Designing a nanobody against a probable Fe(2+)-trafficking protein

The target is a probable Fe(2+)-trafficking protein from Pseudomonadota: MSRTIFCTFLQREADGQDFQLYPGELGKRIYNEISKEAWAQWQHKQTMLINEKKLSMMNPEHRKLLEQEMVQFLFEGKDVHIEGYTPPEKQ

The starting nanobody, numbered sequentially rather than by an antibody scheme: QVQLVESGGGLVQSGDSLRLSCTASGRTSDILATGWYRQAPGKRRELVADIDRGGRTNYADSVKGRFTISRDNTKDTVYLQMNSLKPEDTAVYYCNAILAANLEEYWGKGTQVTVSS

This is the structural model for those sequences.
């Protein structure tokens, strides 16, 4: 049976994650507030960031940068968009 | 939330080849990158090679041209092909993985590679 949560990212009810994947208090917040759908969008953004910034996952400083980007994306609205959507200011 | 098991280590002579395998189980679809590290007695663990989800590879200078990292996603296995082995390559070789969901490191228990002259 799936969990329904209010997803802070989507600002609506959606299916929550099956269990807490990310550790600590941030992980608890993600488990309670971020849906599977929102998480999938972060996973796509994470891949883009790794490629754009040429990040090495074996570098702990690069992993720290990704965590900072995750918080900004999921909870602070940075670079949020519907896939394929270009914000009006880029016209 | 992944388990990593290394295999393929052993005792070989200088100039020989070995292929190490790192097989993952658990949340394997969440792996962002897999790497091989090695540690000789009395030395710090060093990164040897890594491969990311997109297939981008990186090698330590000491192994470039001799070692090749590759991945078989159908078997959830990453390989380290080690050619032209030298006594200096003697070490315990560890597999490491980074998961996308938590950005944490997961480690195998290691496999011994010993290269005699």
């Amino acid at each position: 049976m799936s969990r329904t949560i209010f997803c802070t990212f989507l600002q609506r009810e959606a299916d929550g994650q099956d269990f807490q994947l990310y550790p600590g208090e941030l992980g608890k917040r993600i488990y309670n507030e971020i849906s599977k759908e929102a998480w999938a969008q972060w996973q796509h953004k994470q891949t883009m960031l790794i490629n754009e910034k040429k990040l090495s996952m074996m570098n702990p400083e690069h992993r720290k940068l990704l965590e900072q980007e995750m918080v900004q994306f999921l909870f602070e609205g940075k670079d949020v968009h519907i896939e394929g959507y270009t914000p009006p200011e880029k016209q | 939330q992944v388990q990593l098991v290394e295999s393929g280590g052993g005792l070989v002579q200088s100039g020989d080849s070995l292929r190490l395998s790192c097989t993952a189980s658990g949340r394997t679809s969440d792996i962002l990158a897999t790497g091989w590290y090695r540690q000789a007695p009395g030395k710090r663990r060093e990164l040897v090679a890594d491969i990311d989800r997109g297939g981008r590879t990186n090698y330590a200078d000491s192994v470039k041209g001799r070692f090749t990292i590759s991945r078989d996603n159908t078997k959830d296995t990453v390989y380290l092909q080690m050619n032209s082995l030298k006594p200096e390559d003697t070490a315990v070789y560890y597999c490491n993985a980074i998961l996308a969901a938590n950005l944490e490191e997961y480690w195998g228990k290691g496999t011994q590679v010993t290269v005699s002259s």

Every structure and outcome here is predicted, and none is measured.

With phenylalanine in place of the binder's Ala33, does it bind more or less avidly? Prediction: Far less avidly. This CDR1 alanine rests against the target's Met57, and the variant has no reliable bound pose. The spot may be too snug for a ring.

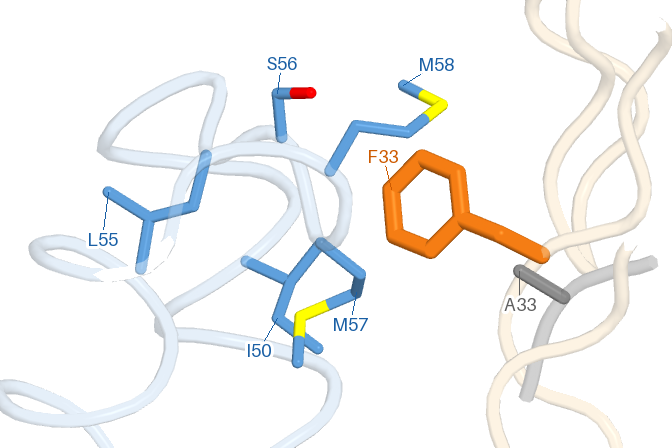
Phenylalanine in place of Ala33 near target Met57 and Met58, with the old side chain gray, the new one orange and target residues blue. Only one of the repeated predictions is pictured each time, with dashes for its possible hydrogen bonds; a bond that most other predictions lack is treated as absent in the text.

If we put histidine in place of Arg27 and serine in place of Gly35, does binding go down? Prediction: Yes, sharply. In the parent, the best design so far, these CDR1 residues lie against target Phe19 and graze target Met58, respectively. The variant cannot be placed confidently, and either substitution could be responsible.

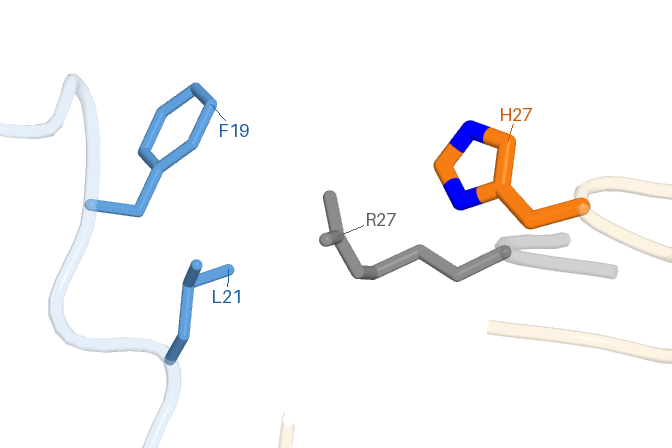
Histidine in place of Arg27, with target Phe19 and Leu21.

Does phenylalanine in place of Arg56 leave binding better or worse than the parent's? Prediction: Far worse. This CDR2 arginine hydrogen-bonds to the backbone of target Leu55. A phenyl ring cannot donate that bond, which may be why no convincing complex forms.

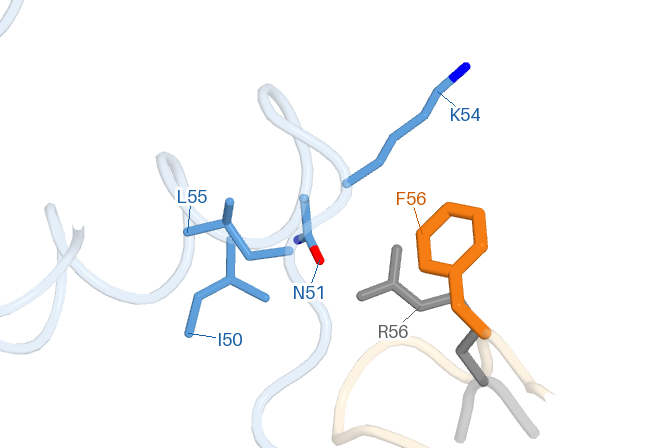
Phenylalanine in place of Arg56, with target Lys54 and Leu55.

Do histidine in place of Asp30 and tyrosine in place of Gly35 tighten or loosen the modelled complex? Prediction: They loosen it greatly. The original CDR1 residues only brush target Gln43 and Met58, respectively, yet the pose becomes uncertain. Crowding by tyrosine is one possible cause.

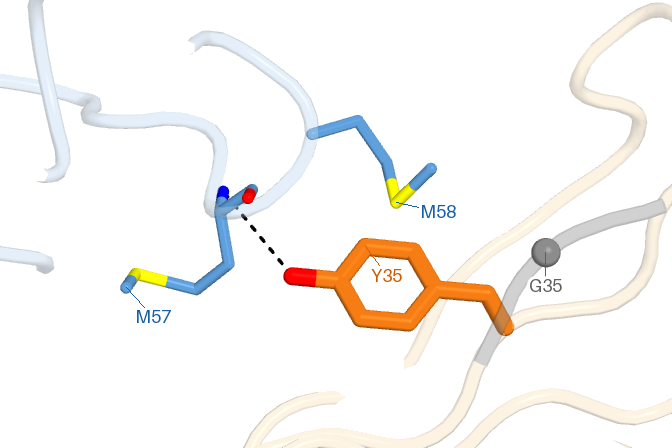
Tyrosine in place of Gly35, with target Met57 and Met58.

With asparagine in place of Leu32 and valine in place of Ala100, is binding more or less avid? Prediction: Far less avid, with no dependable pose. Leu32 in CDR1 nestles against target Ile50 and Met57, while the backbone of Ala100 in CDR3 hydrogen-bonds to target Gln46. Asparagine may be too polar for that greasy patch, or valine may crowd the bond.

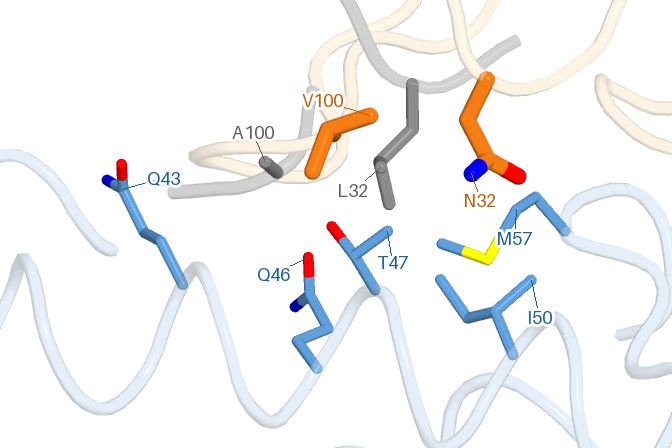
Asparagine in place of Leu32 and valine in place of Ala100, with target Gln46, Ile50 and Met57.

If we put isoleucine in place of Leu103, does binding go down? Prediction: Yes, steeply. This CDR3 leucine lies against Arg63, Leu66 and Glu67 on a target helix, and the variant finds no clear placement. Both side chains are hydrophobic and equal in size, so shape probably matters.

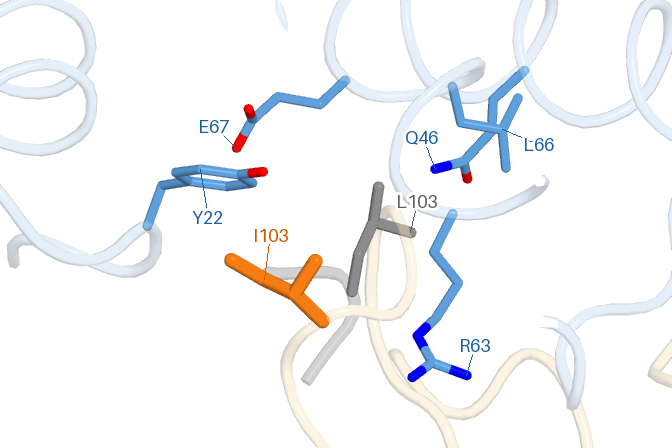
Isoleucine in place of Leu103, overlaid on the parent's pose, with target Arg63, Leu66 and Glu67.

Does arginine in place of Asp50 leave binding better or worse? Prediction: Far worse. Asp50 in CDR2 sits against target Met58, and no trustworthy pose survives the swap. Added bulk or loss of the negative charge could be the cause.

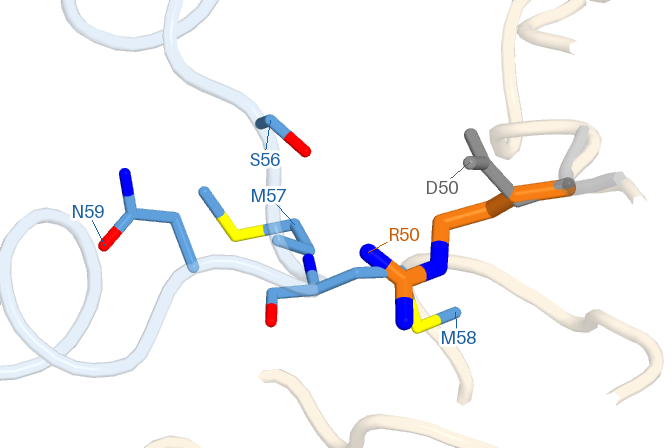
Arginine in place of Asp50, overlaid on the parent's pose, with target Ser56 and Met58.

Do proline in place of Ala33, valine in place of Ile98 and arginine in place of Glu105 tighten or loosen the modelled complex? Prediction: They loosen it greatly, leaving the pose unresolved. In the parent, Ala33 and Ile98 both touch target Met57, and Glu105 in CDR3 forms a salt bridge with target Arg63. Arginine would bring like charges together, a plausible but unisolated cause.

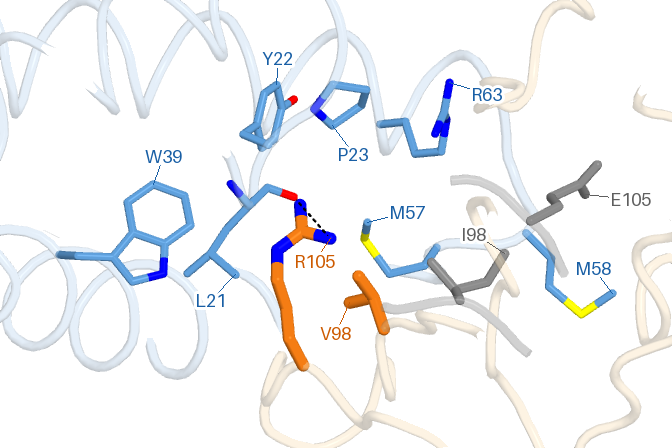
Valine in place of Ile98 and arginine in place of Glu105, with target Met57, Met58 and Arg63.

With methionine in place of Arg27, valine in place of Ile98 and arginine in place of Glu104, is binding more or less avid? Prediction: More avid, and this variant becomes the parent. Arg104 in CDR3 settles against target Pro23, which glutamate only grazes. Met27 gives up target Phe19, while Val98 keeps target Met57 and Arg63 but drops Met58. The new packing may outweigh those losses, though no substitution can take the credit alone.

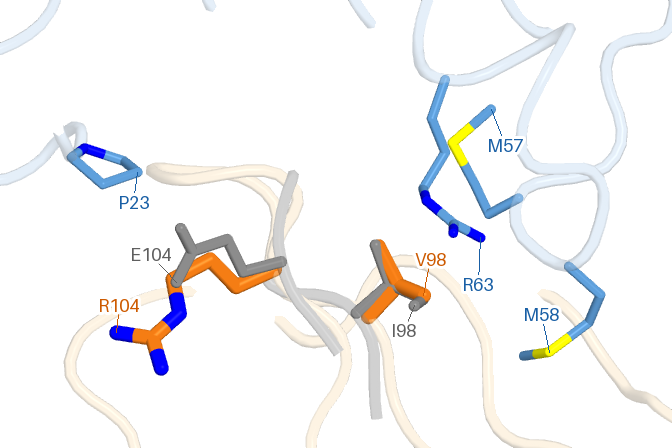
Valine in place of Ile98 and arginine in place of Glu104, with target Pro23, Met57 and Arg63.

If we put lysine in place of Thr34 and glycine in place of Ala100, does binding go down? Prediction: No, it holds about steady, and the parent stays. Position 34 in CDR1 still skims target Met58, and Gly100 keeps the backbone bond to target Gln46, which needs no side chain. Binder Asp30 gains a hydrogen bond to target Gln43, while Val98 loses its packing against target Arg63.

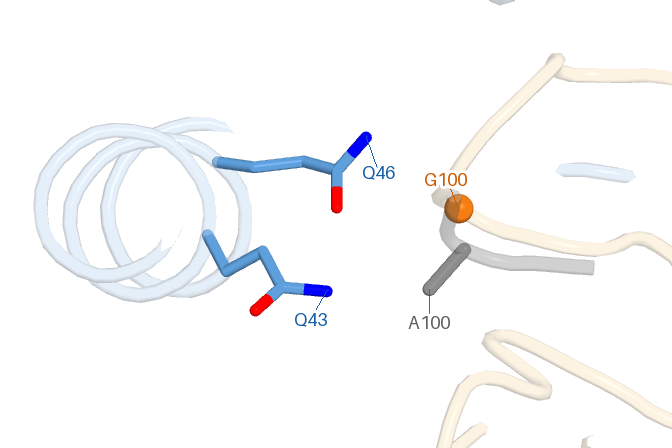
Glycine in place of Ala100, with target Gln43 and Gln46.

Do methionine in place of Thr34, phenylalanine in place of Gly35 and threonine in place of Ala100 leave binding better or worse? Prediction: Far worse, with no credible pose. All three add bulk, two beside target Met58 and one at the bond to target Gln46, so crowding is a reasonable guess.

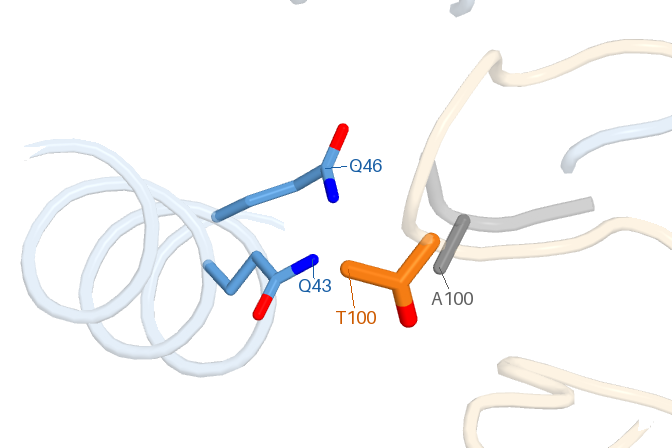
Threonine in place of Ala100, with target Gln43 and Gln46.

Do aspartate in place of Thr34 and isoleucine in place of Leu103 tighten or loosen the modelled complex? Prediction: They loosen it greatly. Position 34 still brushes target Met58. In this parent, Leu103 meets target Tyr22 and Leu66, and isoleucine keeps both while adding Arg63. Binder Thr28 also picks up target Phe19. These contacts do not explain the loss, though it echoes the earlier isoleucine result.

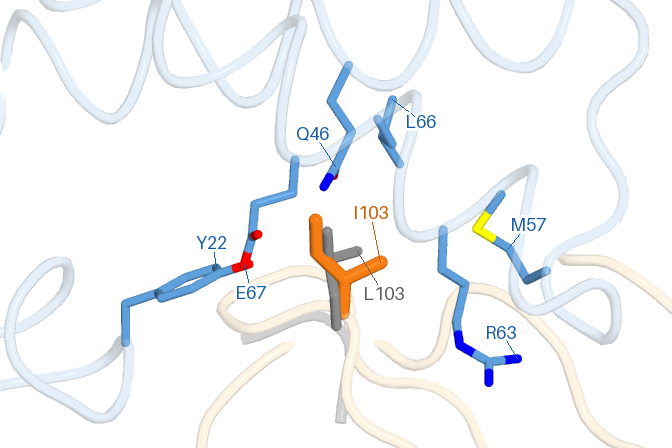
Isoleucine in place of Leu103, with target Tyr22, Arg63 and Leu66.

With phenylalanine in place of Val98 and lysine in place of Arg104, is binding more or less avid? Prediction: Far less avid, with no reliable placement. The ring may overfill valine's space against target Met57 and Arg63. Lysine keeps the charge but may not reproduce arginine's fit against target Pro23.

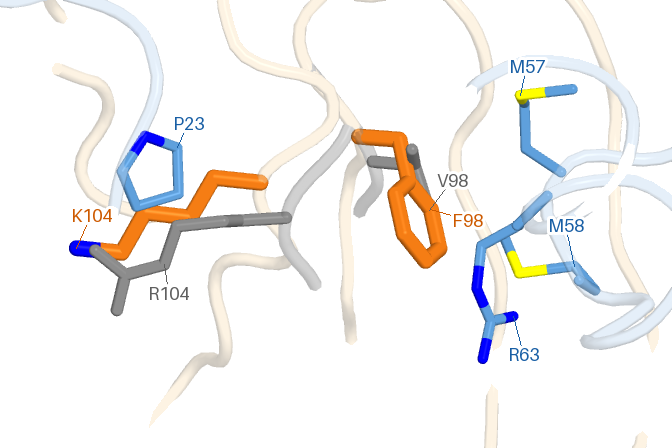
Phenylalanine in place of Val98 and lysine in place of Arg104, with target Pro23, Met57 and Arg63.

If we put serine in place of Ala101, does binding go down? Prediction: No, it goes up, and serine is carried forward. Either residue at this CDR3 position only lightly touches target Leu21, Tyr22, Trp39 and Gln43. The gain belongs to this substitution, but the contacts do not reveal why.

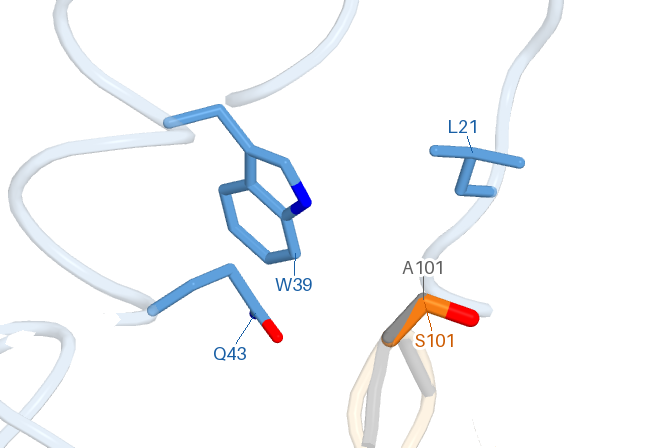
Serine in place of Ala101, with target Leu21, Trp39 and Gln43.

Does aspartate in place of Gly54 leave binding better or worse? Prediction: Worse. This CDR2 glycine has no lasting target contact, and aspartate just reaches target Asn51. Although the backbone of binder Ala100 gains a bond to target Gln43, binder Arg56 loses its hold on target Lys54 and the Leu55 backbone. That loss may be the larger effect.

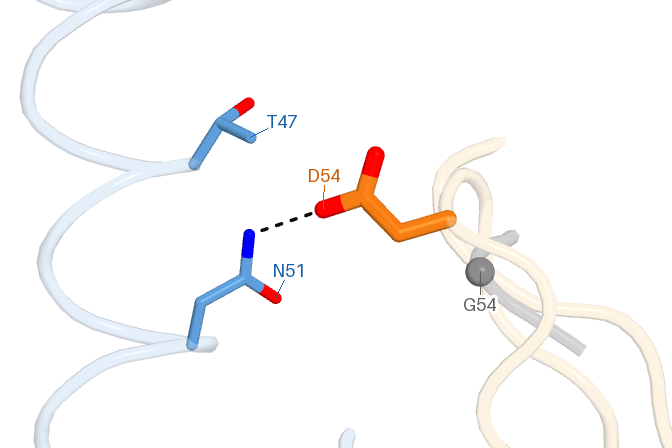
Aspartate in place of Gly54, with target Thr47 and Asn51.

Do asparagine in place of Asp30 and valine in place of Ala100 tighten or loosen the modelled complex? Prediction: They loosen it greatly, and no clear pose emerges. Asp30 only grazes target Gln43, so suspicion falls on valine crowding the bond to target Gln46, though valine is not tested alone.

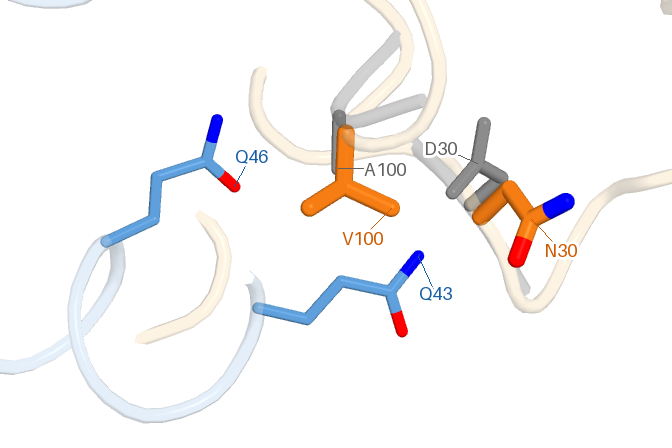
Asparagine in place of Asp30 and valine in place of Ala100, with target Gln43 and Gln46.

With glutamine in place of Asp52 and aspartate in place of Gly54, is binding more or less avid? Prediction: More avid, and both join the parent. Asp52 in CDR2 makes no consistent contact, whereas the longer glutamine leans on target Ser56 and hydrogen-bonds to the Met57 backbone. Asp54 again brushes target Asn51. Binder Arg56 gains a bond to the backbone of target Lys54, while framework Tyr37 loses target Met58. Since Asp54 alone hurts, glutamine probably drives the gain, by itself or through the pairing.

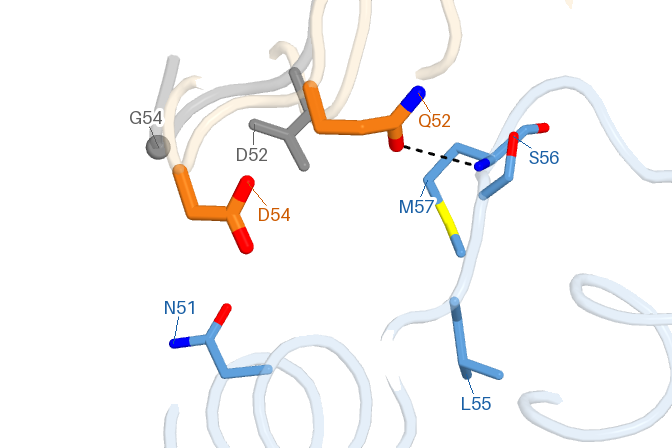
Glutamine in place of Asp52 and aspartate in place of Gly54, with target Asn51, Ser56 and Met57.

If we put lysine in place of Asp50 and isoleucine in place of Ser101, does binding go down? Prediction: Yes, sharply. Lys50 keeps target Met58 and adds a hydrogen bond to Ser56, while Ile101 presses against target Leu21 and Trp39. Binder Gln52 and Arg53 gain hydrogen bonds too. However, binder Ala33 shifts from target Met57 to Met58, and framework Leu47 loses Met58. A disturbed fit around these methionines may outweigh the additions.

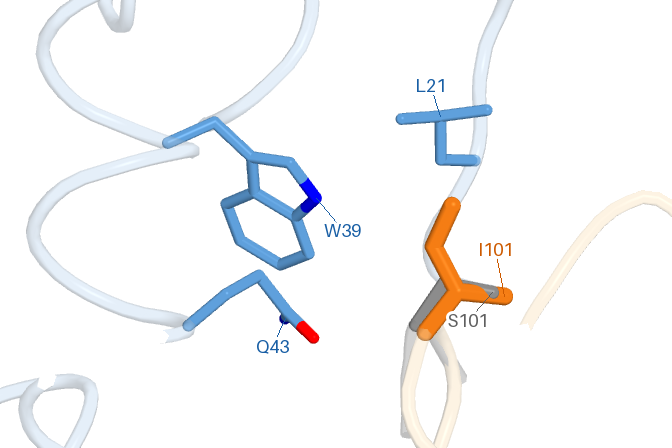
Isoleucine in place of Ser101, with target Leu21, Trp39 and Gln43.

Do phenylalanine in place of Asp50 and methionine in place of Leu103 leave binding better or worse? Prediction: Far worse. Phe50 still meets target Met58, and Met103 adds target Arg63 to Tyr22 and Leu66. Binder Gln52 gains a bond to the backbone of target Leu55, but binder Ala33 again loses target Met57. That hints at a poorer fit without singling out either substitution.

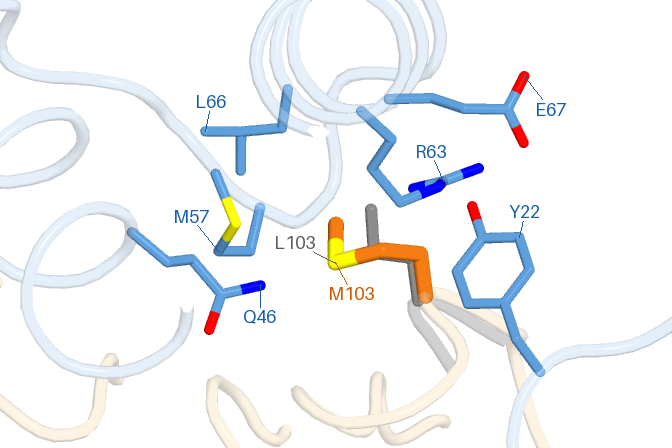
Methionine in place of Leu103, with target Tyr22, Arg63 and Leu66.

The best design carries Met27, Gln52, Asp54, Val98, Ser101 and Arg104. It has a confidently modelled interface and is predicted to bind far better than the starting nanobody.

Its sequence: QVQLVESGGGLVQSGDSLRLSCTASGMTSDILATGWYRQAPGKRRELVADIQRDGRTNYADSVKGRFTISRDNTKDTVYLQMNSLKPEDTAVYYCNAVLASNLREYWGKGTQVTVSS

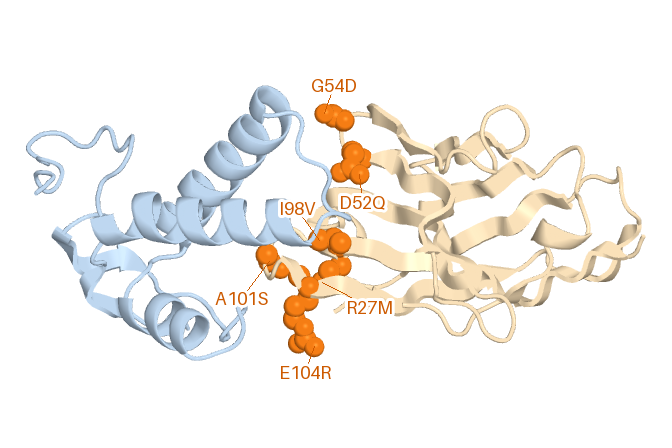
The final complex, with the target pale blue, the binder pale orange and side chains that differ from the start as orange spheres.

The predictions favor a binder that fits closely around the target loop from Lys54 to Met58. Hydrophobic Leu32, small Ala33 and compact Val98 cover target Met57, while binder Leu47, Asp50 and Asn96 meet target Met58. Long hydrogen-bond donors, Gln52 and Arg56, reach from the binder to that loop's backbone.

In CDR3, they favor a small residue at 100 with its backbone bonded to target Gln46, serine at 101, and leucine at 103 against target Tyr22 and Leu66. Arginine at 104 covers target Pro23, and an acidic residue at 105 pairs with target Arg63.

They disfavor phenylalanine at binder positions 33 and 56, arginine at 50, isoleucine at 103, and Asp54 without Gln52. Less certainly, because the evidence comes from combined substitutions, they also argue against rings at 35 or 98, branching at 100, a positive charge at 105, and other replacements for Asp50 or Leu103, even when the variant gains contacts.